# A nanobody at the acidic face of a Bacillaceae integrase

The target, from a Bacillaceae site-specific integrase: MARRTNELSNDELSIINSPKIVKEIDFKTALSLFVDDCEIRNLRPQTIQYYRNELSVFYKIIREKEFNPAPTNITKDQIKSIILHMKEKGLQTVTINTRLRDIRAFFNFLHRDGILRKSIK

The starting binder, a 118-residue nanobody: EVQLQASGGGLVQPGGSLRLSCAASGITGTIHRWSWYRQAPGKQREVVATIKSDGDTRYQDSVEGRFTISRDMAKNTVYLQMNSLKPEDTAVYFCNALIYSGRFTRYWGQGTQVTVSS

The site was largely helical and rich in acids. The target's Asp36, Asp37, Glu39 and Asp113 lay among hydrophobic Leu33 and Ile40, with loops contributing Lys23, Glu24, Ile25 and Ile115. The nanobody met this surface with all three CDR loops and part of its framework. Numbering runs sequentially along each chain, without an antibody scheme.

Every structure and outcome here came from a model's prediction, not from an experiment. Each design added substitutions to the running best, initially the starting nanobody.

## CDR3 and the rim of the site

In comparison to the running best, the binder carrying Y100V+R106Y showed a large loss of predicted affinity. In CDR3, Val100 still rested against the target's Lys23. Tyr106 lay on the target's Thr29 and Leu33 as arginine had, but lost the hydrogen bond to Ser32 and replaced the salt bridge to Asp36 with a hydrogen bond. Losing that charge pair was a plausible cost, though valine may have contributed.

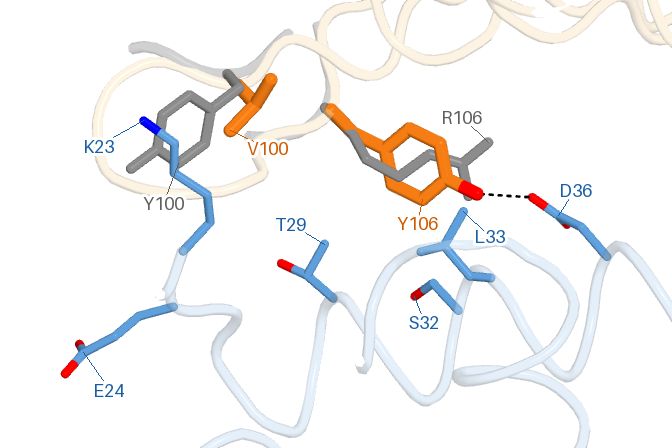
Y100V+R106Y near the target's Lys23, Ser32, Leu33 and Asp36, with old side chains gray, new ones orange and target residues blue. Only one of the repeated predictions is pictured each time, with dashes for its possible hydrogen bonds; some don't hold up in repeat predictions, and the text doesn't count them.

Against the running best, R33Y+Y100E likely tied on binding in the model, and was not kept. CDR1's Arg33 had formed a salt bridge with the target's Asp113, whereas tyrosine leaned on the target's Leu33. Glu100 stayed against the target's Lys23. Both substitutions may have been harmless, or one may have offset the other.

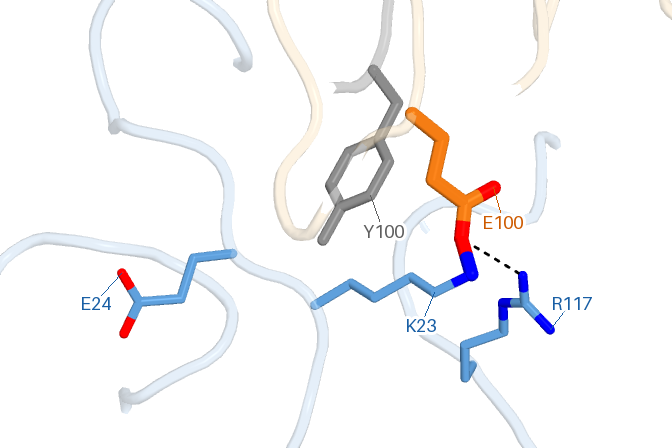
Y100E beside the target's Lys23, Glu24 and Arg117.

Engineered into the running best, Y59R+R103K tightened predicted binding, and both substitutions were carried forward. Position 59 in CDR2 only grazed the target's Ile40 before and after, and Lys103 in CDR3 lay against the target's Glu24 as arginine had. The contacts did not explain the gain, although extra positive charge may have suited this acidic surface.

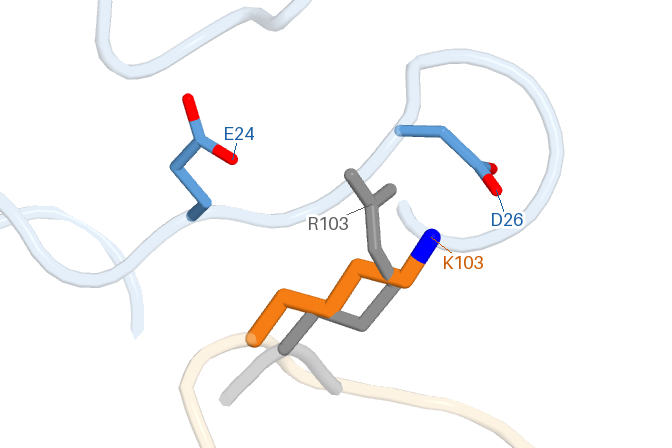
R103K beside the target's Glu24 and Asp26.

## Around the target's Asp113 and Leu33

The binder carrying K52Y+K103H showed a loss of predicted affinity relative to the new running best. CDR2's Lys52 had formed a salt bridge with the target's Asp113; tyrosine instead rested against that residue and hydrogen-bonded to Asp37. His103 stayed on the target's Glu24. Each substitution removed a positive charge beside an acid, so either could have been responsible.

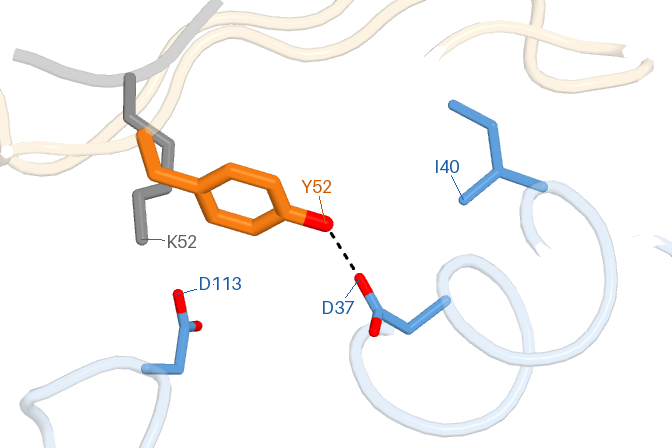
K52Y among the target's Asp37, Ile40 and Asp113.

Against the running best, R33Y+R106K likely lost on binding in the model. Tyr33 touched the target's Leu33 and hydrogen-bonded to Asp113 in place of the salt bridge. Lys106 kept arginine's contacts, including the bridge to the target's Asp36. Since R33Y had also appeared in a tie, the contacts left the cause unclear.

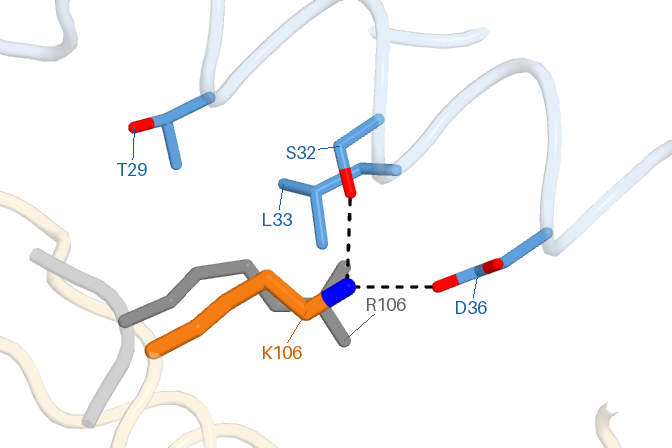
R106K beside the target's Thr29, Ser32, Leu33 and Asp36.

Built into the running best, R33A+L98I loosened predicted binding. Ala33 made no lasting contact with the target, although the binder's His32 picked up a hydrogen bond to Asp113. Ile98 in CDR3 stayed on the target's Leu33, but the binder's Arg106 came away from Thr29 and Leu33. Both the missing salt bridge and the disturbed packing may have mattered.

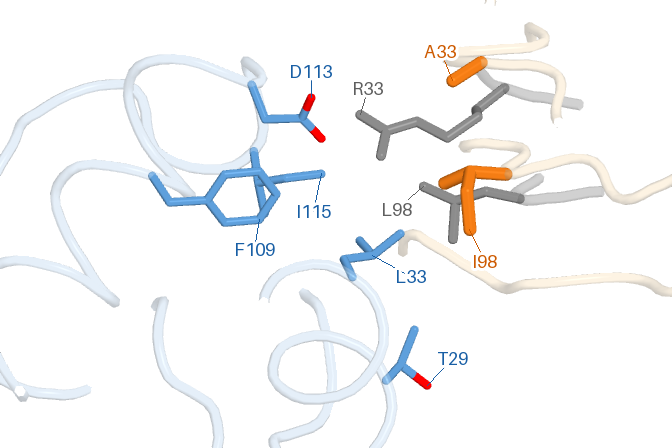
R33A+L98I near the target's Thr29, Leu33, Phe109, Asp113 and Ile115.

Compared with the running best, the binder carrying R33N+F104L showed a steep drop in predicted affinity. The model could not place it reliably, so its contacts were unknown. The design had given up Arg33's bridge to the target's Asp113 and the ring of Phe104, a CDR3 residue that had nestled among the target's Lys23, Ile25 and Ile115 while sharing a backbone hydrogen bond with Glu24.

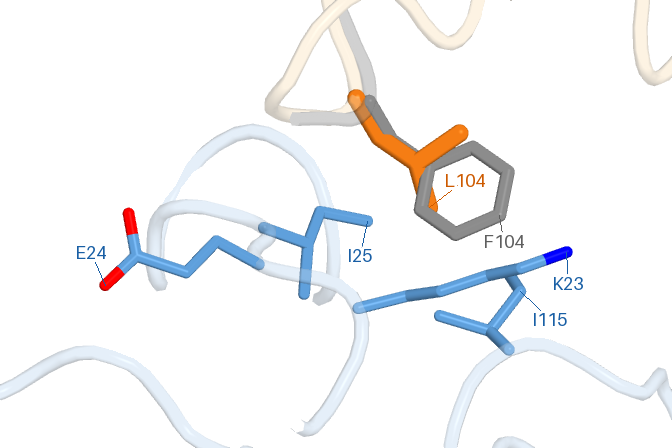
F104L, laid onto the earlier design's pose, with the target's Lys23, Glu24, Ile25 and Ile115.

H32K+R33Y likely lost to the running best on modelled binding. In CDR1, His32 had only brushed the target, while Lys32 hydrogen-bonded to the backbone of the target's Asp113. Tyr33 lay against the target's Leu33 and Asp113 and hydrogen-bonded to the latter. Moving the positive charge one position along did not recreate the salt bridge, and the added contacts apparently fell short of compensating.

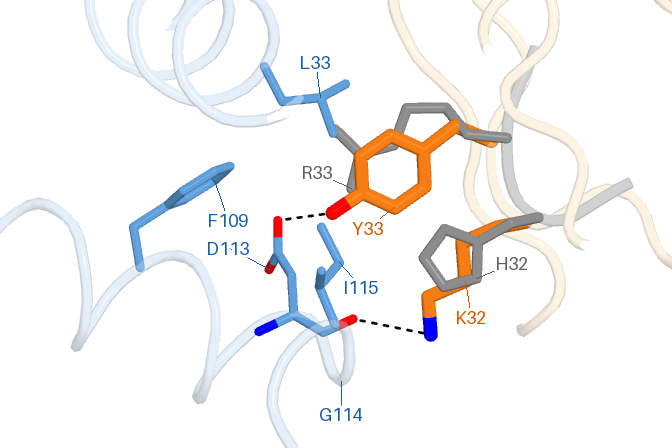
H32K+R33Y near the target's Leu33, Asp113, Gly114 and Ile115.

Engineered into the running best, H32N+F104Y tightened predicted binding, and this design took its place. Asn32 had no persistent contact with the target, while Tyr104 kept phenylalanine's packing and its backbone bond to the target's Glu24. Elsewhere, the binder's Lys52 gained a hydrogen bond to the backbone of the target's Asp113. That bond may have helped, but neither substitution could be credited alone.

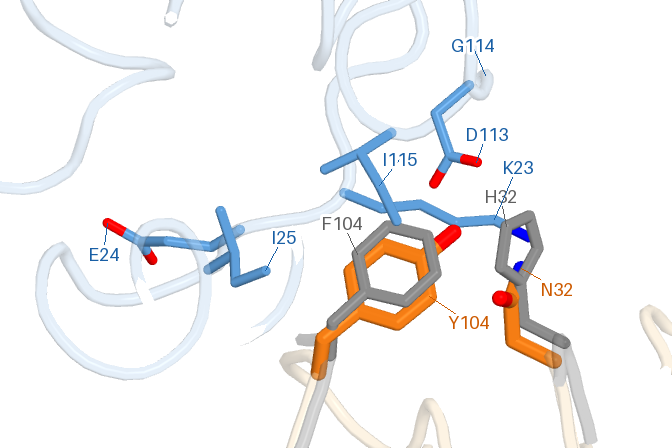
H32N+F104Y with the target's Lys23, Glu24, Ile25, Asp113 and Ile115.

In comparison to this running best, the binder carrying R33W+R58K showed a large loss of predicted affinity. Trp33 spread over the target's Leu33, Phe109 and Ile115, but the salt bridge to Asp113 went, as did Lys52's bond to that residue's backbone. In CDR2, Arg58 by then bridged to the target's Asp37 and lay on Ile40, and lysine did the same. Suspicion therefore fell more on trading polar contacts for hydrophobic bulk at position 33.

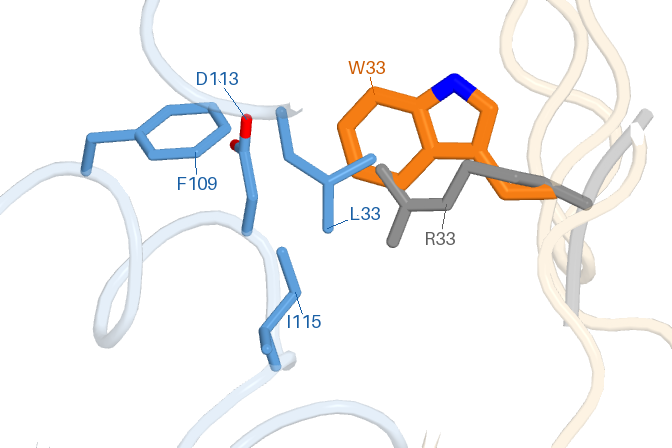
R33W among the target's Leu33, Phe109, Asp113 and Ile115.

## CDR3 between the target's loop and helix

Against the running best, T50V+Y100W likely lost on binding in the model. Val50 in CDR2 gave up threonine's faint touch on the target's Ile40, and Trp100 simply rested on the target's Lys23 as tyrosine had. The binder also lost Arg58's bridge to Asp37 and Lys52's backbone contact with Asp113, suggesting an indirect cost in CDR2.

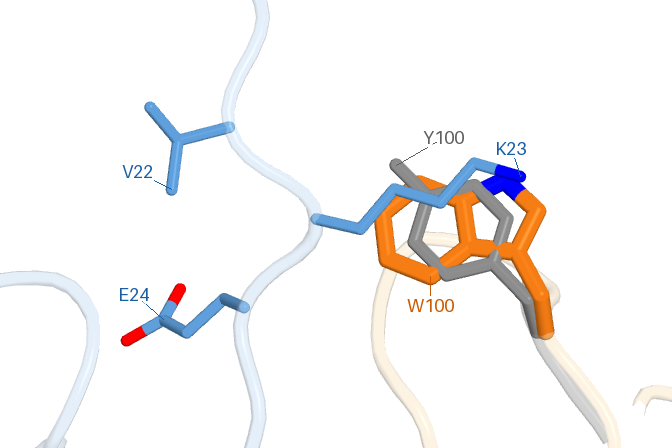
Y100W beside the target's Val22, Lys23 and Glu24.

Added to the running best, L98F+Y100W greatly loosened predicted binding. Leu98 had touched the target's Leu33, while phenylalanine also reached Ile25, Thr29 and Ile115. Trp100 again lay on the target's Lys23. The contacts offered no clear explanation; the larger rings may have crowded CDR3, since touching more residues need not mean fitting better.

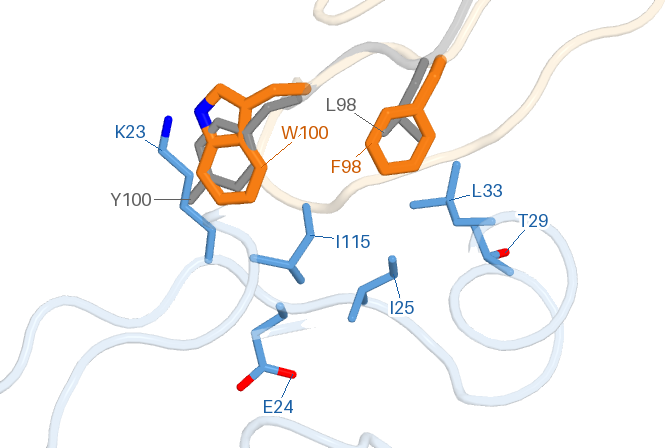
L98F+Y100W with the target's Lys23, Ile25, Thr29, Leu33 and Ile115.

The binder carrying Y104T+R106Q showed far lower predicted affinity than the running best. Thr104 kept the backbone pairing with the target's Glu24, added a hydrogen bond to that backbone and still touched Ile25, but no longer reached Lys23 or Ile115. Gln106 retained only the target's Thr29, losing Ser32, Leu33 and the bridge to Asp36. The framework's Val47 also came off the target's Glu39. Shorter, neutral side chains seemed unable to span this surface.

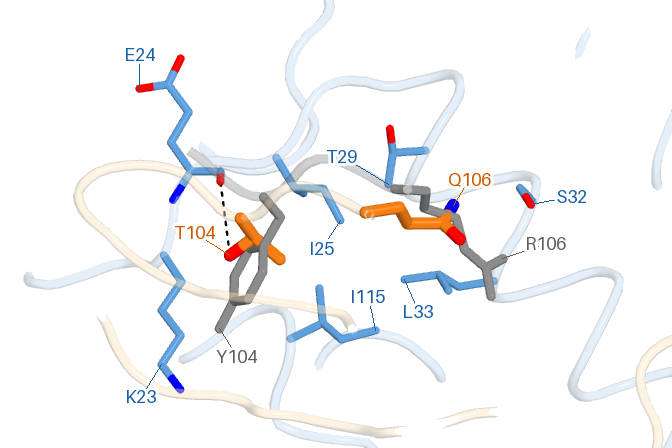
Y104T+R106Q with the target's Lys23, Glu24, Ile25, Thr29, Ser32, Leu33 and Ile115.

Against the running best, R33K+R106T likely lost by a wide margin on modelled binding. Lys33 kept the positive charge yet only grazed the target's Leu33 and Asp113, and Thr106 hardly reached the target's Thr29. The salt bridges from both positions disappeared, along with Arg58's bridge to the target's Asp37. At position 33, arginine's reach and shape seemed to matter as well as its charge.

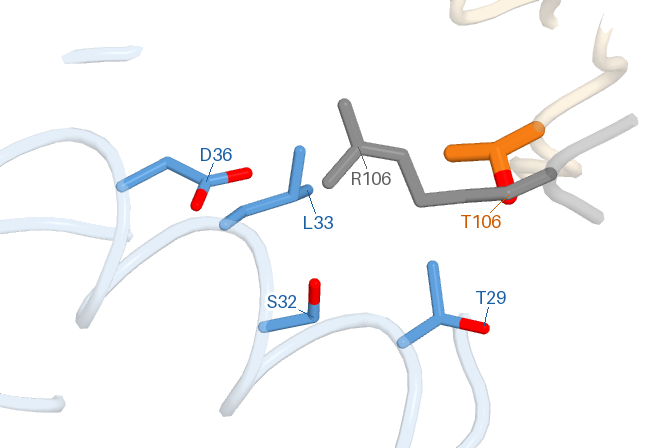
R106T near the target's Thr29, Ser32, Leu33 and Asp36.

## CDR2, CDR3 and the target's aspartates

Introduced into the running best, R58F+Y104A sharply loosened predicted binding. Phe58 stayed on the target's Ile40 but could not form a salt bridge with Asp37. Ala104 kept the backbone bond to the target's Glu24 and contact with Ile25, while losing Lys23 and Ile115. The pose shifted, and the binder's Tyr100 left Lys23 too. Backbone pairing evidently survived without a ring, but did not hold the original arrangement.

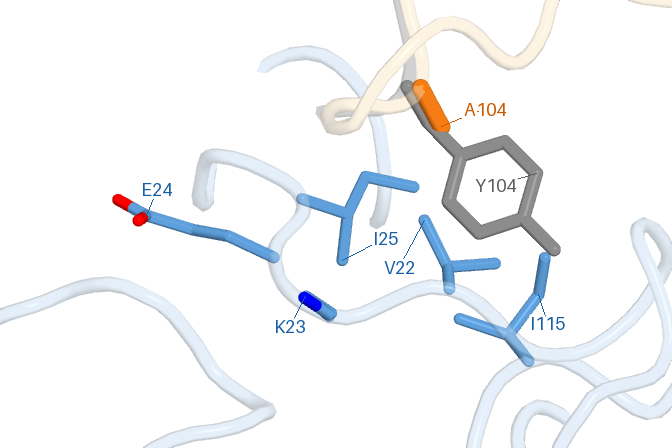
Y104A near the target's Lys23, Glu24, Ile25 and Ile115.

In comparison to the running best, the binder carrying N32H+R58G showed a large loss of predicted affinity. The restored His32 only skimmed the target's Asp113 and Ile115, and Lys52's bond to the Asp113 backbone vanished. Gly58 lost the bridge to the target's Asp37 and nearly all contact with Ile40. Arg58 had sat close to the target's Arg41, but any relief from that repulsion apparently did not cover the losses.

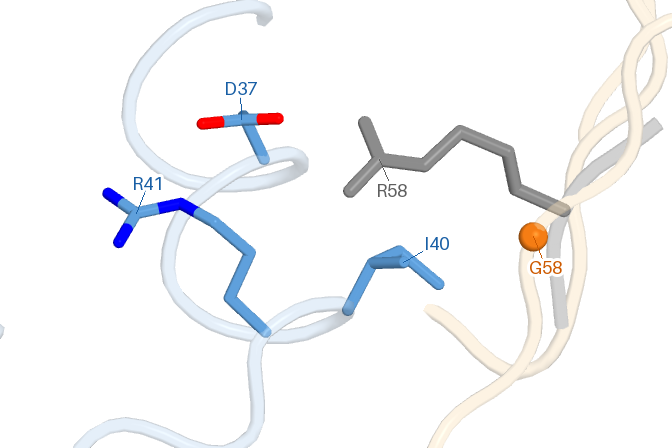
R58G near the target's Asp37, Ile40 and Arg41.

K52F+R59Q likely lost heavily to the running best on modelled binding. Phe52 scarcely touched the target's Asp113, giving up both the salt bridge and the backbone hydrogen bond. Gln59 remained at the fringe of the target's Ile40. Position 52 was the likelier cause, as a nonpolar ring is a poor partner for a carboxylate, though Arg59's charge had gone too.

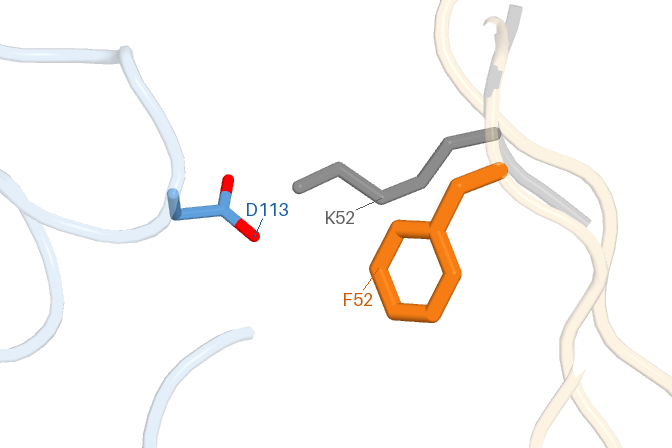
K52F beside the target's Asp113.

Engineered into the running best, R58N+Y100P loosened predicted binding. Asn58 still lay against the target's Ile40 but made no bridge to Asp37, while Pro100 maintained contact with the target's Lys23. The missing charge pair was a reasonable explanation, although proline may also have constrained CDR3.

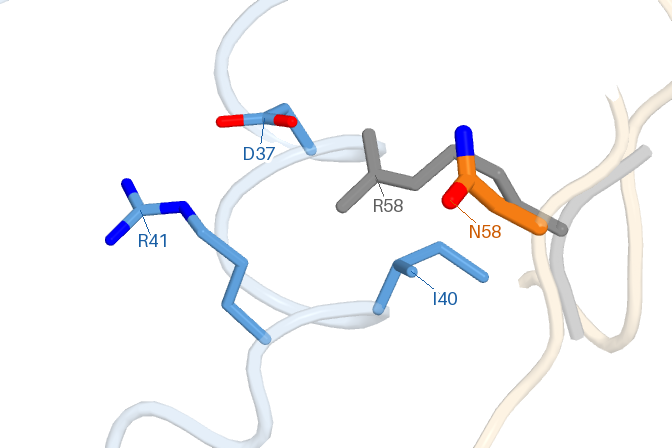
R58N near the target's Asp37, Ile40 and Arg41.

Compared with the running best, the binder carrying L98R+Y100N showed a large loss of predicted affinity. Arg98 stayed on the target's Leu33 and gained a salt bridge to Asp36, while Asn100 lost hold of the target's Lys23. The pose shifted: the binder's Arg33 switched from Asp113 to Asp36, and the framework's Tyr37 lost its hydrogen bond and packing there. The new charge seemed to compete for an acid that already had partners.

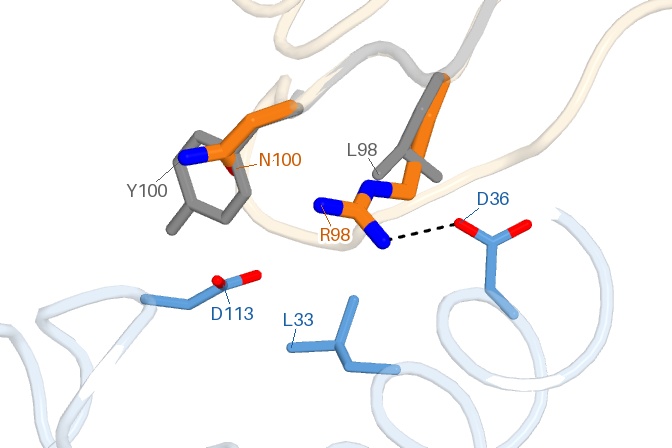
L98R+Y100N with the target's Leu33, Asp36 and Asp113, the old binder laid onto the new pose.

## The interface as a whole

The best design overall carried H32N+Y59R+R103K+F104Y. It was predicted to bind far better than the starting nanobody, with a confidently modelled interface.

Its sequence: EVQLQASGGGLVQPGGSLRLSCAASGITGTINRWSWYRQAPGKQREVVATIKSDGDTRRQDSVEGRFTISRDMAKNTVYLQMNSLKPEDTAVYFCNALIYSGKYTRYWGQGTQVTVSS

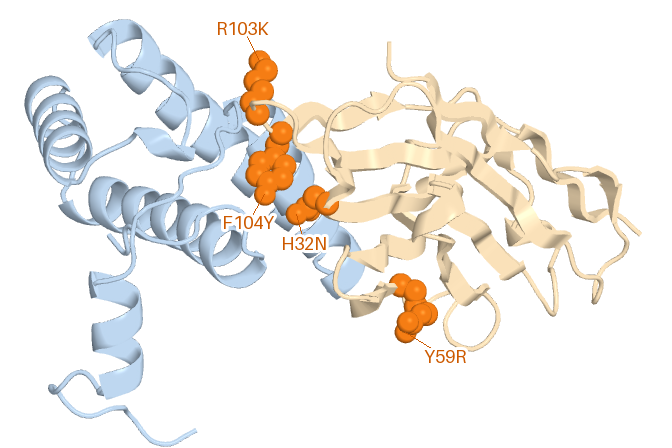
The whole final complex, with the target pale blue, the binder pale orange and side chains that differ from the start as orange spheres.

The predictions favored long, positively charged binder side chains facing the target's aspartates: Arg33 and Lys52 at Asp113, Arg58 at Asp37, and Arg106 at Asp36. Arg58 and Arg106 also lay across hydrophobic surface, on Ile40 and Leu33 respectively. From the binder's framework, Tyr37 hydrogen-bonded to Asp36 and Val47 covered Asp36, Glu39 and Ile40, though neither was varied.

In CDR3, the predictions favored an aromatic ring at 104 among the target's Lys23, Ile25 and Ile115, and a moderately sized leucine at 98 against Leu33. Position 100 kept contact with Lys23 through many side chains, but no design replacing its tyrosine came out ahead. Both gains left the existing salt bridges and the ring at 104 in place.

Because substitutions came in pairs, these preferences remained inferences. The predictions argued against trading salt bridges for hydrophobic bulk, shrinking the binder's positions 104 or 106, and putting a larger ring or a competing charge at 98.